# Mutating a minibinder on the surface of a SAM-dependent methyltransferase

The binder covered a patch near the N-terminus of a SAM-dependent methyltransferase from Pseudomonadota. Short helical stretches and loops formed most of this surface, with nonpolar side chains in the middle and charged ones, mainly arginines, around them. All structures and outcomes here are computational predictions, untested by experiment.

Target sequence: MPSTVPESPSDWVVRWAPSVARGPVLDVASGPGRHARFFAARGFGVVAVDREPQQIPGVKFVQADLEKGSPWPFAGQRFGAIVVTNYLHRPLFASIADSLGEGGVLIYETFMIGHERFGRPANPDFLLRPGELREAFASLRILAFEEGEVGRPKPAMTQRICATKG

Starting 80-residue binder: QRRFLEDDEKSRKNRKTILKDFKAAAKLAKSDDPEIREKARRQLALFQYIISEYADDPERAFQFLLEAAYIFFRLLRRRQ

Predicted starting complex, target first:
Amino acid sequence: MPSTVPESPSDWVVRWAPSVARGPVLDVASGPGRHARFFAARGFGVVAVDREPQQIPGVKFVQADLEKGSPWPFAGQRFGAIVVTNYLHRPLFASIADSLGEGGVLIYETFMIGHERFGRPANPDFLLRPGELREAFASLRILAFEEGEVGRPKPAMTQRICATKG
Amino acid sequence: QRRFLEDDEKSRKNRKTILKDFKAAAKLAKSDDPEIREKARRQLALFQYIISEYADDPERAFQFLLEAAYIFFRLLRRRQ
């Protein structure tokens, strides 16, 4: 029988999980759903979205290409939390912010300038500039913001934010 | 200098704080307020997850437990 070992959730997501008061939780660019699975296991309703097809038990999965001018698939929906990790598509920032319900929480972590010395992504289009998430989500109340070199799970240059609507 | 943990006053204080936080969350998990009860149950599950996930790195596990509890109780106090 095939064995699957899902990736662990990000340390940042685990740290800020207590800020999530209610679902539904949206896992953006979820891949196989390490964060969707984490929140579903903790009793939240969860929606995951990815361009590639995925099977994530107990989670509503939406296959969508979030780029190339495609409409945001969640217009008119509100989420208690939105989680974005290892993904950067700047045109989505407004849609992400608008999709938070009152008291909703954004947890976002991805690579920033300087990461190219450790590996991929190296293309500046996929790397955050210093302070970029703080500026992009300045309309939210920022609970935490960190940027710089981290060692876990492996060396990287990251930027990460936790922010709430209200 | 080969020991990886300092079993000193700081480490003992961290363990006492973690136990206090567990007990406080467990008490809230029996709250008459269903929203507080559910939040506390989720927090206890998070504590257990951190212990299990970081069992081979106790210093990091302690750090996460302290941070998660701080965030939980800080946000809970704002609701009062």
């Amino acid at each position: 029988m095939p064995s699957t070992v899902p990736e662990s959730p990000s340390d940042w997501v685990v740290r800020w999980a207590p800020s999530v008061a209610r679902g539904p939780v949206l896992d953006v660019a979820s891949g196989p759903g390490r964060h969707a699975r984490f929140f579903a296991a903790r009793g939240f309703g969860v929606v995951a979205v990815d361009r590639e097809p995925q099977q994530i038990p107990g989670v509503k999965f939406v296959q969508a290409d979030l780029e190339k001018g495609s409409p945001w698939p969640f217009a008119g929906q509100r989420f208690g939390a939105i989680v974005v990790t290892n993904y950067l598509h700047r045109p989505l920032f407004a849609s992400i912010a608008d999709s938070l319900g009152e008291g909703g929480v954004l947890i976002y972590e991805t690579f920033m300038i300087g990461h190219e010395r450790f590996g991929r992504p190296a293309n500046p289009d996929f790397l955050l500039r210093p302070g970029e998430l703080r500026e992009a989500f300045a309309s939210l109340r920022i609970l935490a913001f960190e940027e710089g070199e981290v060692g876990r799970p492996k060396p990287a240059m990251t930027q990460r934010i936790c922010a709430t609507k209200g | 200098q080969r020991r990886f943990l300092e079993d000193d006053e700081k480490s003992r204080k961290n363990r006492k704080t973690i136990l206090k936080d567990f007990k406080a969350a467990a008490k809230l998990a029996k709250s008459d307020d269903p929203e507080i009860r559910e939040k506390a149950r989720r927090q206890l599950a998070l504590f257990q997850y951190i212990i299990s996930e970081y069992a081979d790195d106790p210093e990091r596990a302690f750090q996460f437990l302290l941070e998660a509890a701080y965030i939980f109780f800080r946000l809970l106090r704002r609701r009062q």

The binder's second helix ran past target P9, V14, F38 and A21, and its third past D11, R15, W16 and S19. Both touched target P18. Each round mutated the incumbent, the best design up to that point.

## The loop at target A21 and R22

Round 1 tested K39→L + A45→G + A68→S against the starting design, and predicted binding was far stronger. Binder L39 rested on target A21 as the lysine had, plausibly a better match for a methyl group. Positions 45 and 68 still only grazed the target, while binder R42 gained a hydrogen bond to the backbone of target R42. No mutation could be credited alone, and all three entered the incumbent.

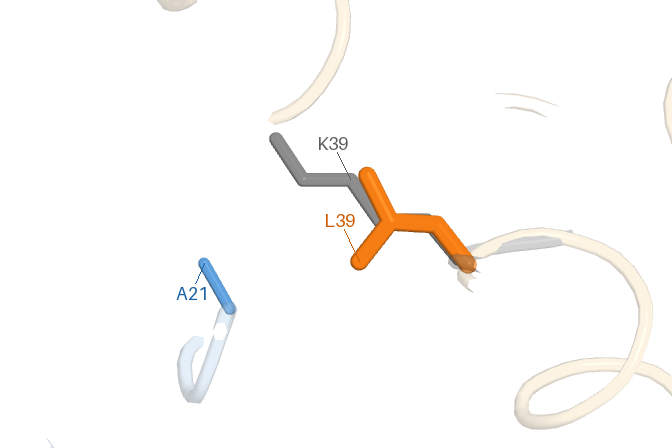
K39→L beside target A21, with the old side chain in gray, the new one in orange and target residues in blue. Only one of the repeated predictions is pictured each time, with dashes for its possible hydrogen bonds; the text counts only contacts that most of the models share.

Following R42→Q + S68→Q in round 2, predicted binding was essentially unaltered. Binder Q42 kept the arginine's contact with target F44 and its hydrogen bond to the backbone of target R42, but lost the bond to G43. Binder Q68 settled on target P18 and hydrogen-bonded to the backbone of V14 and R15. Gains and losses may have cancelled, and the incumbent stayed.

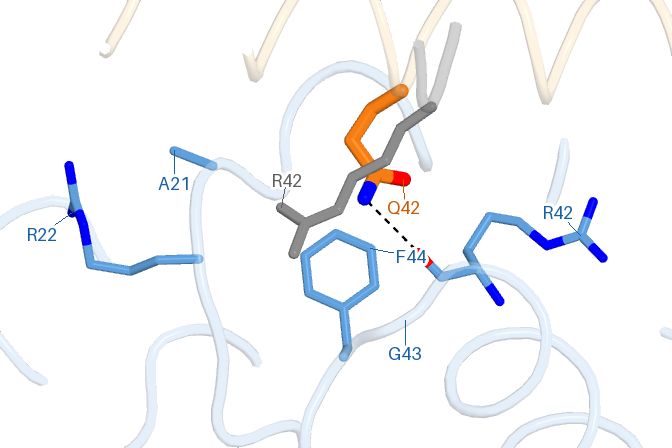
R42→Q with target A21, R22, R42, G43 and F44.

## The helical face around target R15 and P18

With E35→T + F64→W + E67→R in place in round 3, the target was predicted to be engaged far worse than by the incumbent. Binder T35 lost the glutamate's salt bridge to target R22, and R67 replaced the bridge to target R15 with a pairing of like charges. Binder W64 touched target D11, V14 and R15 as the phenylalanine had, making the charge changes the likelier cause.

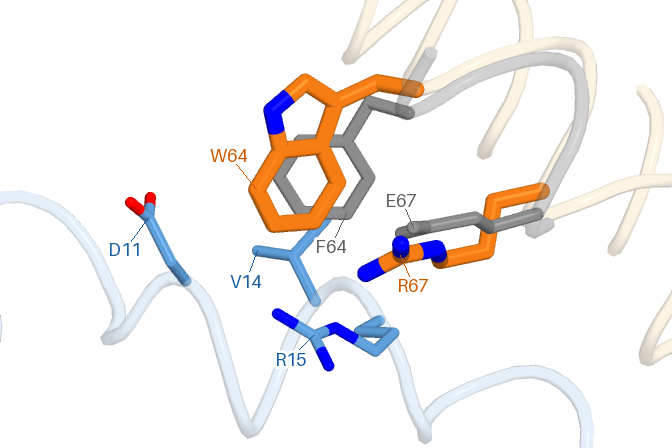
F64→W + E67→R with target D11, V14 and R15.

Round 4 tried E35→D + L39→I + I71→V, a probable impairment of binding. Aspartate kept the charge at binder position 35 but, being shorter, apparently could not hold target R22. Binder I39 only brushed target A21, and V71 traded target R15 for S19 while staying on W16 and P18. Binder R42 also lost its bond to the backbone of target R42. Even these conservative mutations were not interchangeable as a set.

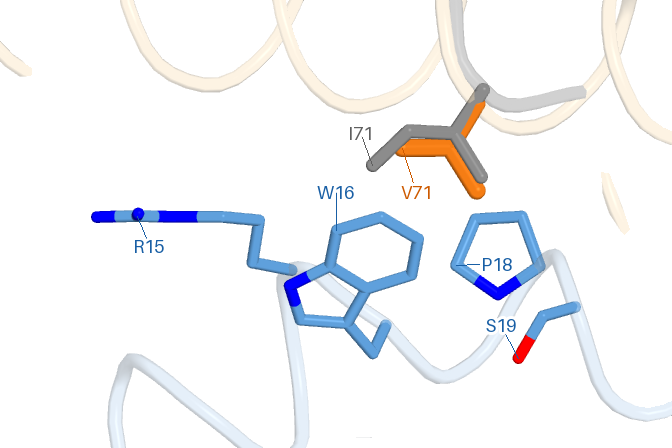
I71→V with target R15, W16, P18 and S19.

In round 5, I71→L + R78→F + R79→Y gave weaker predicted binding than the incumbent. Binder L71 kept target W16 and P18 but left R15, as did binder F64. The aromatics removed positive charges near target R141 and R22, and Y79 lay against A21 and R22, hydrogen-bonding to the latter. However, binder E35 lost its salt bridge to R22, which may have outweighed that gain.

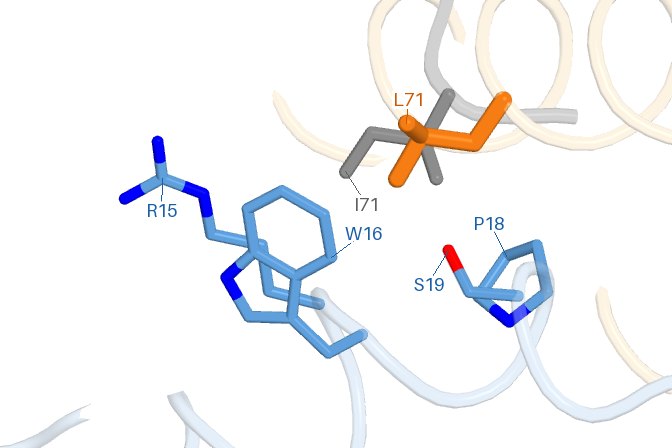
I71→L with target R15, W16, P18 and S19.

Following S68→D + F72→S in round 6, predicted binding was greatly reduced, and the model could not place the binder reliably. Both original residues had only skimmed target P18, so lost contacts explained little. Aspartate may have been costly to bury beside the proline, or the phenylalanine may have supported the binder's own fold.

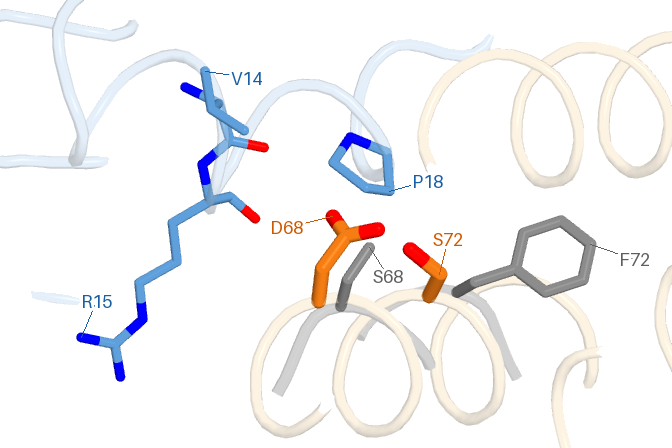
S68→D + F72→S with target V14, R15 and P18.

## The patch from target P9 to F38, and neighboring D11

With Y49→F + F64→L in place in round 7, the target was predicted to be engaged better than by the incumbent. Binder F49 stayed on target P9 and F38 and exchanged V14 for R42. The smaller L64 kept target D11 and V14 but left R15. Binder S68 and F72 closed onto target P18, and E53 hydrogen-bonded to S8. Shedding a hydroxyl in a nonpolar patch and trimming a ring may have improved the seating. Both mutations were carried forward.

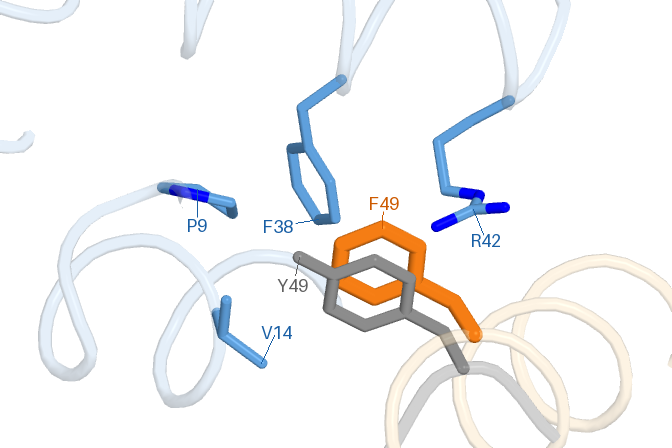
Y49→F with target P9, V14, F38 and R42.

Round 8 brought A26→K + Q63→R + F72→L, a probable wash for binding. Binder R63 formed a salt bridge with target D11, while position 26 remained off the interface. Binder L72 had less contact with target P18 than the phenylalanine, and I71 came away from R15 and P18. Looser packing perhaps offset the bridge, and nothing was kept.

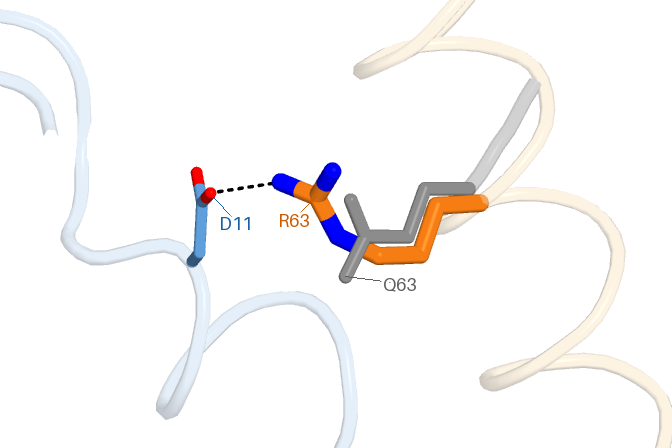
Q63→R beside target D11.

## Target W16, P18 and the flanking surface

Round 9 set S11→D + I71→A + R79→L against the incumbent, and predicted binding came out stronger. Binder position 11 made no lasting target contact before or after. Binder A71 kept target W16 and P18 without reaching R15, and L79 removed a positive charge near target R22. Binder R74 now lay on target L143 and hydrogen-bonded to its backbone, and Q43 met P18, although F72 drew away from it.

Alanine may have allowed a closer approach than valine or leucine, or charge relief may have mattered more. Since all three replacements at position 71 lost target R15, that loss alone could not explain the earlier declines. This variant became the incumbent.

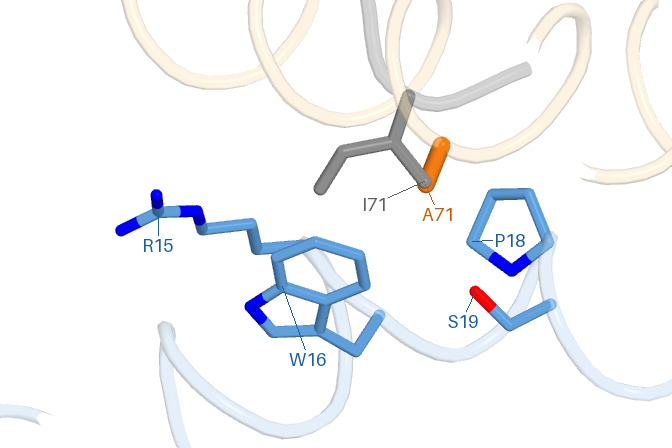
I71→A with target R15, W16, P18 and S19.

Following K23→R + R41→K + Q43→W in round 10, predicted binding was much as before. Binder positions 23 and 41 stayed clear of the target, and W43 took over the glutamine's contact with target P18. Binder L39 and R42 shifted their contacts toward that proline, while E35 lost its bridge to target R22. The rearrangement brought no net benefit and was not adopted.

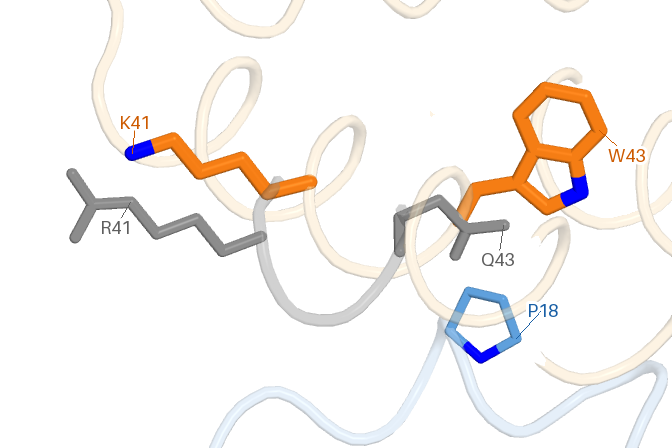
Q43→W + R41→K shown with target P18.

With F49→T + E67→K + R74→E in place in round 11, the target was predicted to be engaged far worse than by the incumbent. Binder T49 left target P9 and hardly reached F38, presumably too small to replace the ring. Binder K67 put a positive charge beside target R15 in place of a salt bridge, echoing round 3. Binder E74 lost the hold on target L143 and formed no bridge to nearby R141. Any of these could have contributed.

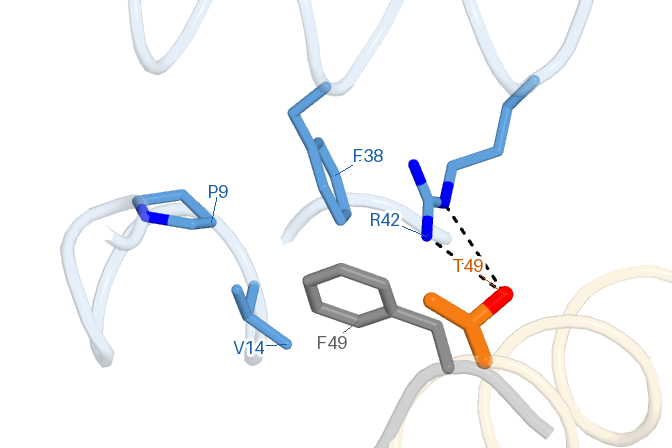
F49→T with target P9, V14, F38 and R42.

Round 12 combined S52→E + F72→L, with binding probably unaffected. Binder position 52 had no persistent target contact with either side chain, and leucine at 72 skimmed target P18 just as phenylalanine did. The incumbent was retained.

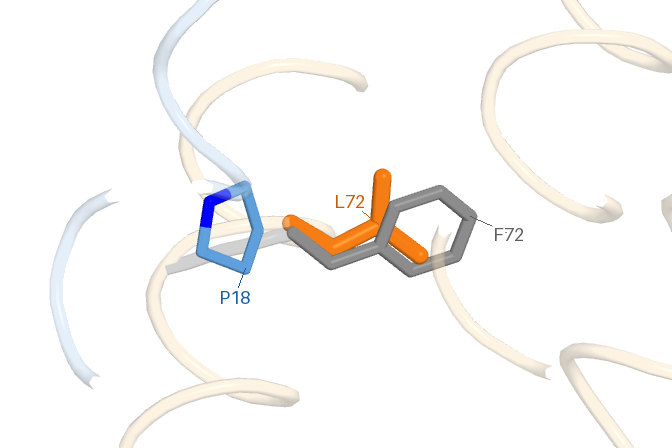
F72→L beside target P18.

In round 13, L64→K + A71→W + L75→Q gave far weaker predicted binding than the incumbent, with no trustworthy binding orientation. In the incumbent, L64 lay on target D11 and R15, A71 on W16 and P18, and L75 on S19 and A21. Tryptophan plausibly overfilled the alanine's space, and lysine may have been repelled by R15, but without a dependable structure both ideas remained conjecture.

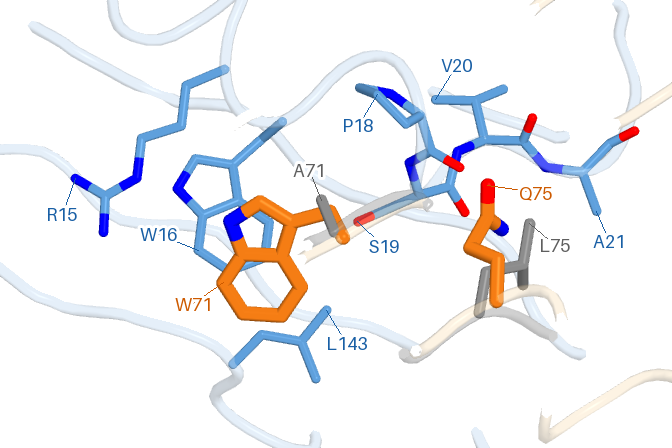
L75→Q + A71→W laid onto the incumbent's pose, with target R15, W16, P18, S19, V20, A21 and L143.

Following R41→K + F72→L + L76→I in round 14, predicted binding was about level with the incumbent, which stayed. Binder positions 41 and 76 remained out of steady contact, and L72 again only brushed target P18. Binder R74 lost its hydrogen bond to the backbone of target L143 as R78 gained one to G166, apparently an even trade.

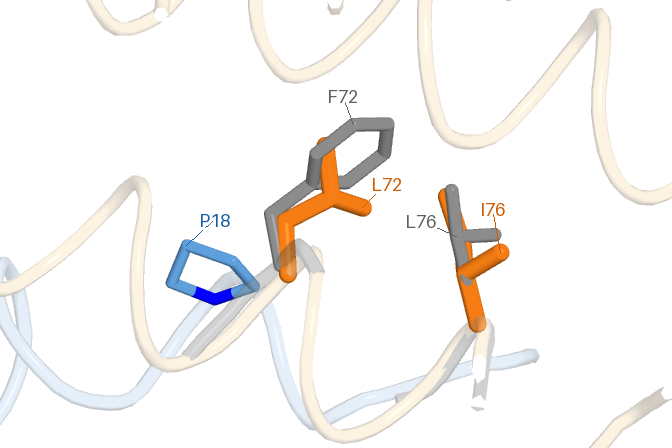
F72→L + L76→I shown with target P18.

## Target D11 and the rim at S19

With E9→P + F62→L + Q63→R in place in round 15, the target was predicted to be engaged about as well as by the incumbent. Binder positions 9 and 62 lay outside the interface. Binder R63 again bridged to target D11, but Y54 lost its hydrogen bond there, and contacts with target R42 thinned. With binder R60 already paired to D11, another arginine may have had little to add. These mutations were dropped.

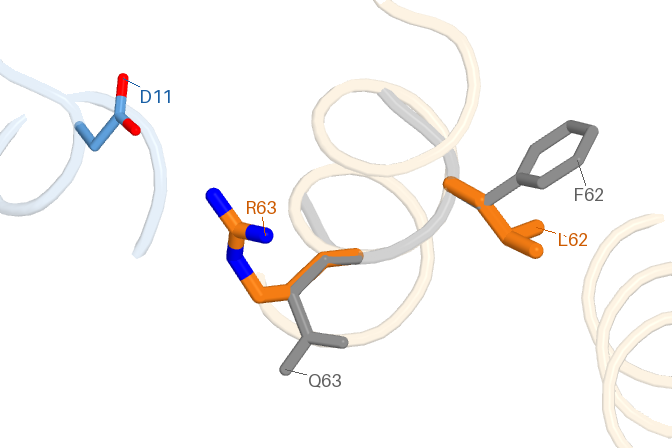
Q63→R + F62→L shown with target D11.

Round 16 paired Q63→R + L75→K, another probable wash for binding, and the incumbent held. Binder K75 lay on target S19 and A21 as leucine had, presumably using the nonpolar part of its side chain. The bridge from R63 to target D11 again came with the loss of Y54's hydrogen bond, and binder L39 left target A21.

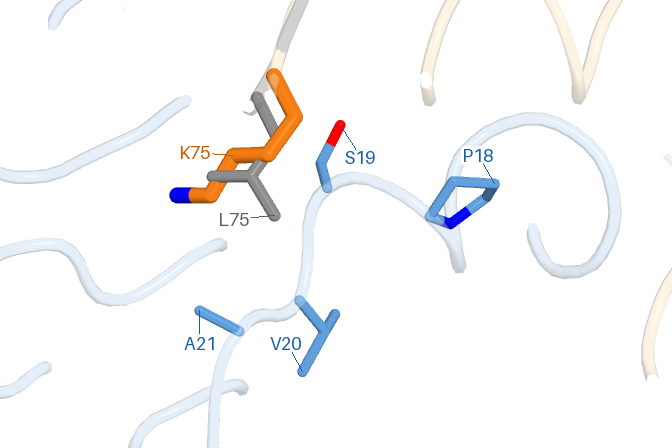
L75→K with target P18, S19, V20 and A21.

## What this surface asks of a binder

The best design came from round 9 and carried S11→D + K39→L + A45→G + Y49→F + F64→L + A68→S + I71→A + R79→L. Its interface was modelled with confidence, and its predicted binding was far stronger than the starting design's.

Final sequence: QRRFLEDDEKDRKNRKTILKDFKAAAKLAKSDDPEIRELARRQLGLFQFIISEYADDPERAFQLLLESAYAFFRLLRRLQ

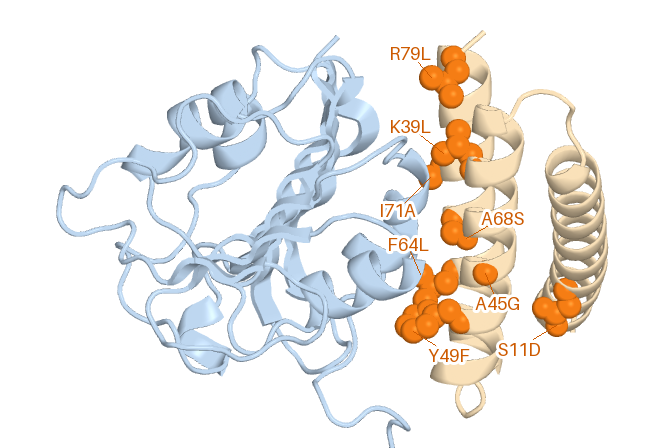
The final complex, with the target in pale blue, the binder in pale orange and side chains that differ from the start as orange spheres.

Although mutations were only ever tested in groups, the predictions favored a nonpolar center. Binder L39 covered target A21, L46 covered P18 and F38, and F49 lay on P9 and F38. Leucine at 64 faced target D11 and R15, and a small residue at 71 faced W16 and P18.

Around that center, they favored glutamates at binder 35 and 67, paired with target R22 and R15. Binder Y54 and R60 held target D11, and E53 met S8, though none of the three was varied. Binder R42 and R74 bonded to the target's backbone. Glutamine at 42 or 68, tryptophan at 43, leucine at 72 and lysine at 75 appeared tolerated, while arginine at 63 never brought a predicted gain.

The variants with the poorest predicted binding suggested what to avoid: positive charge at binder 67, a small polar residue at 49, aspartate at 68 together with serine at 72, and a bulky residue at 71 flanked by polar replacements at 64 and 75.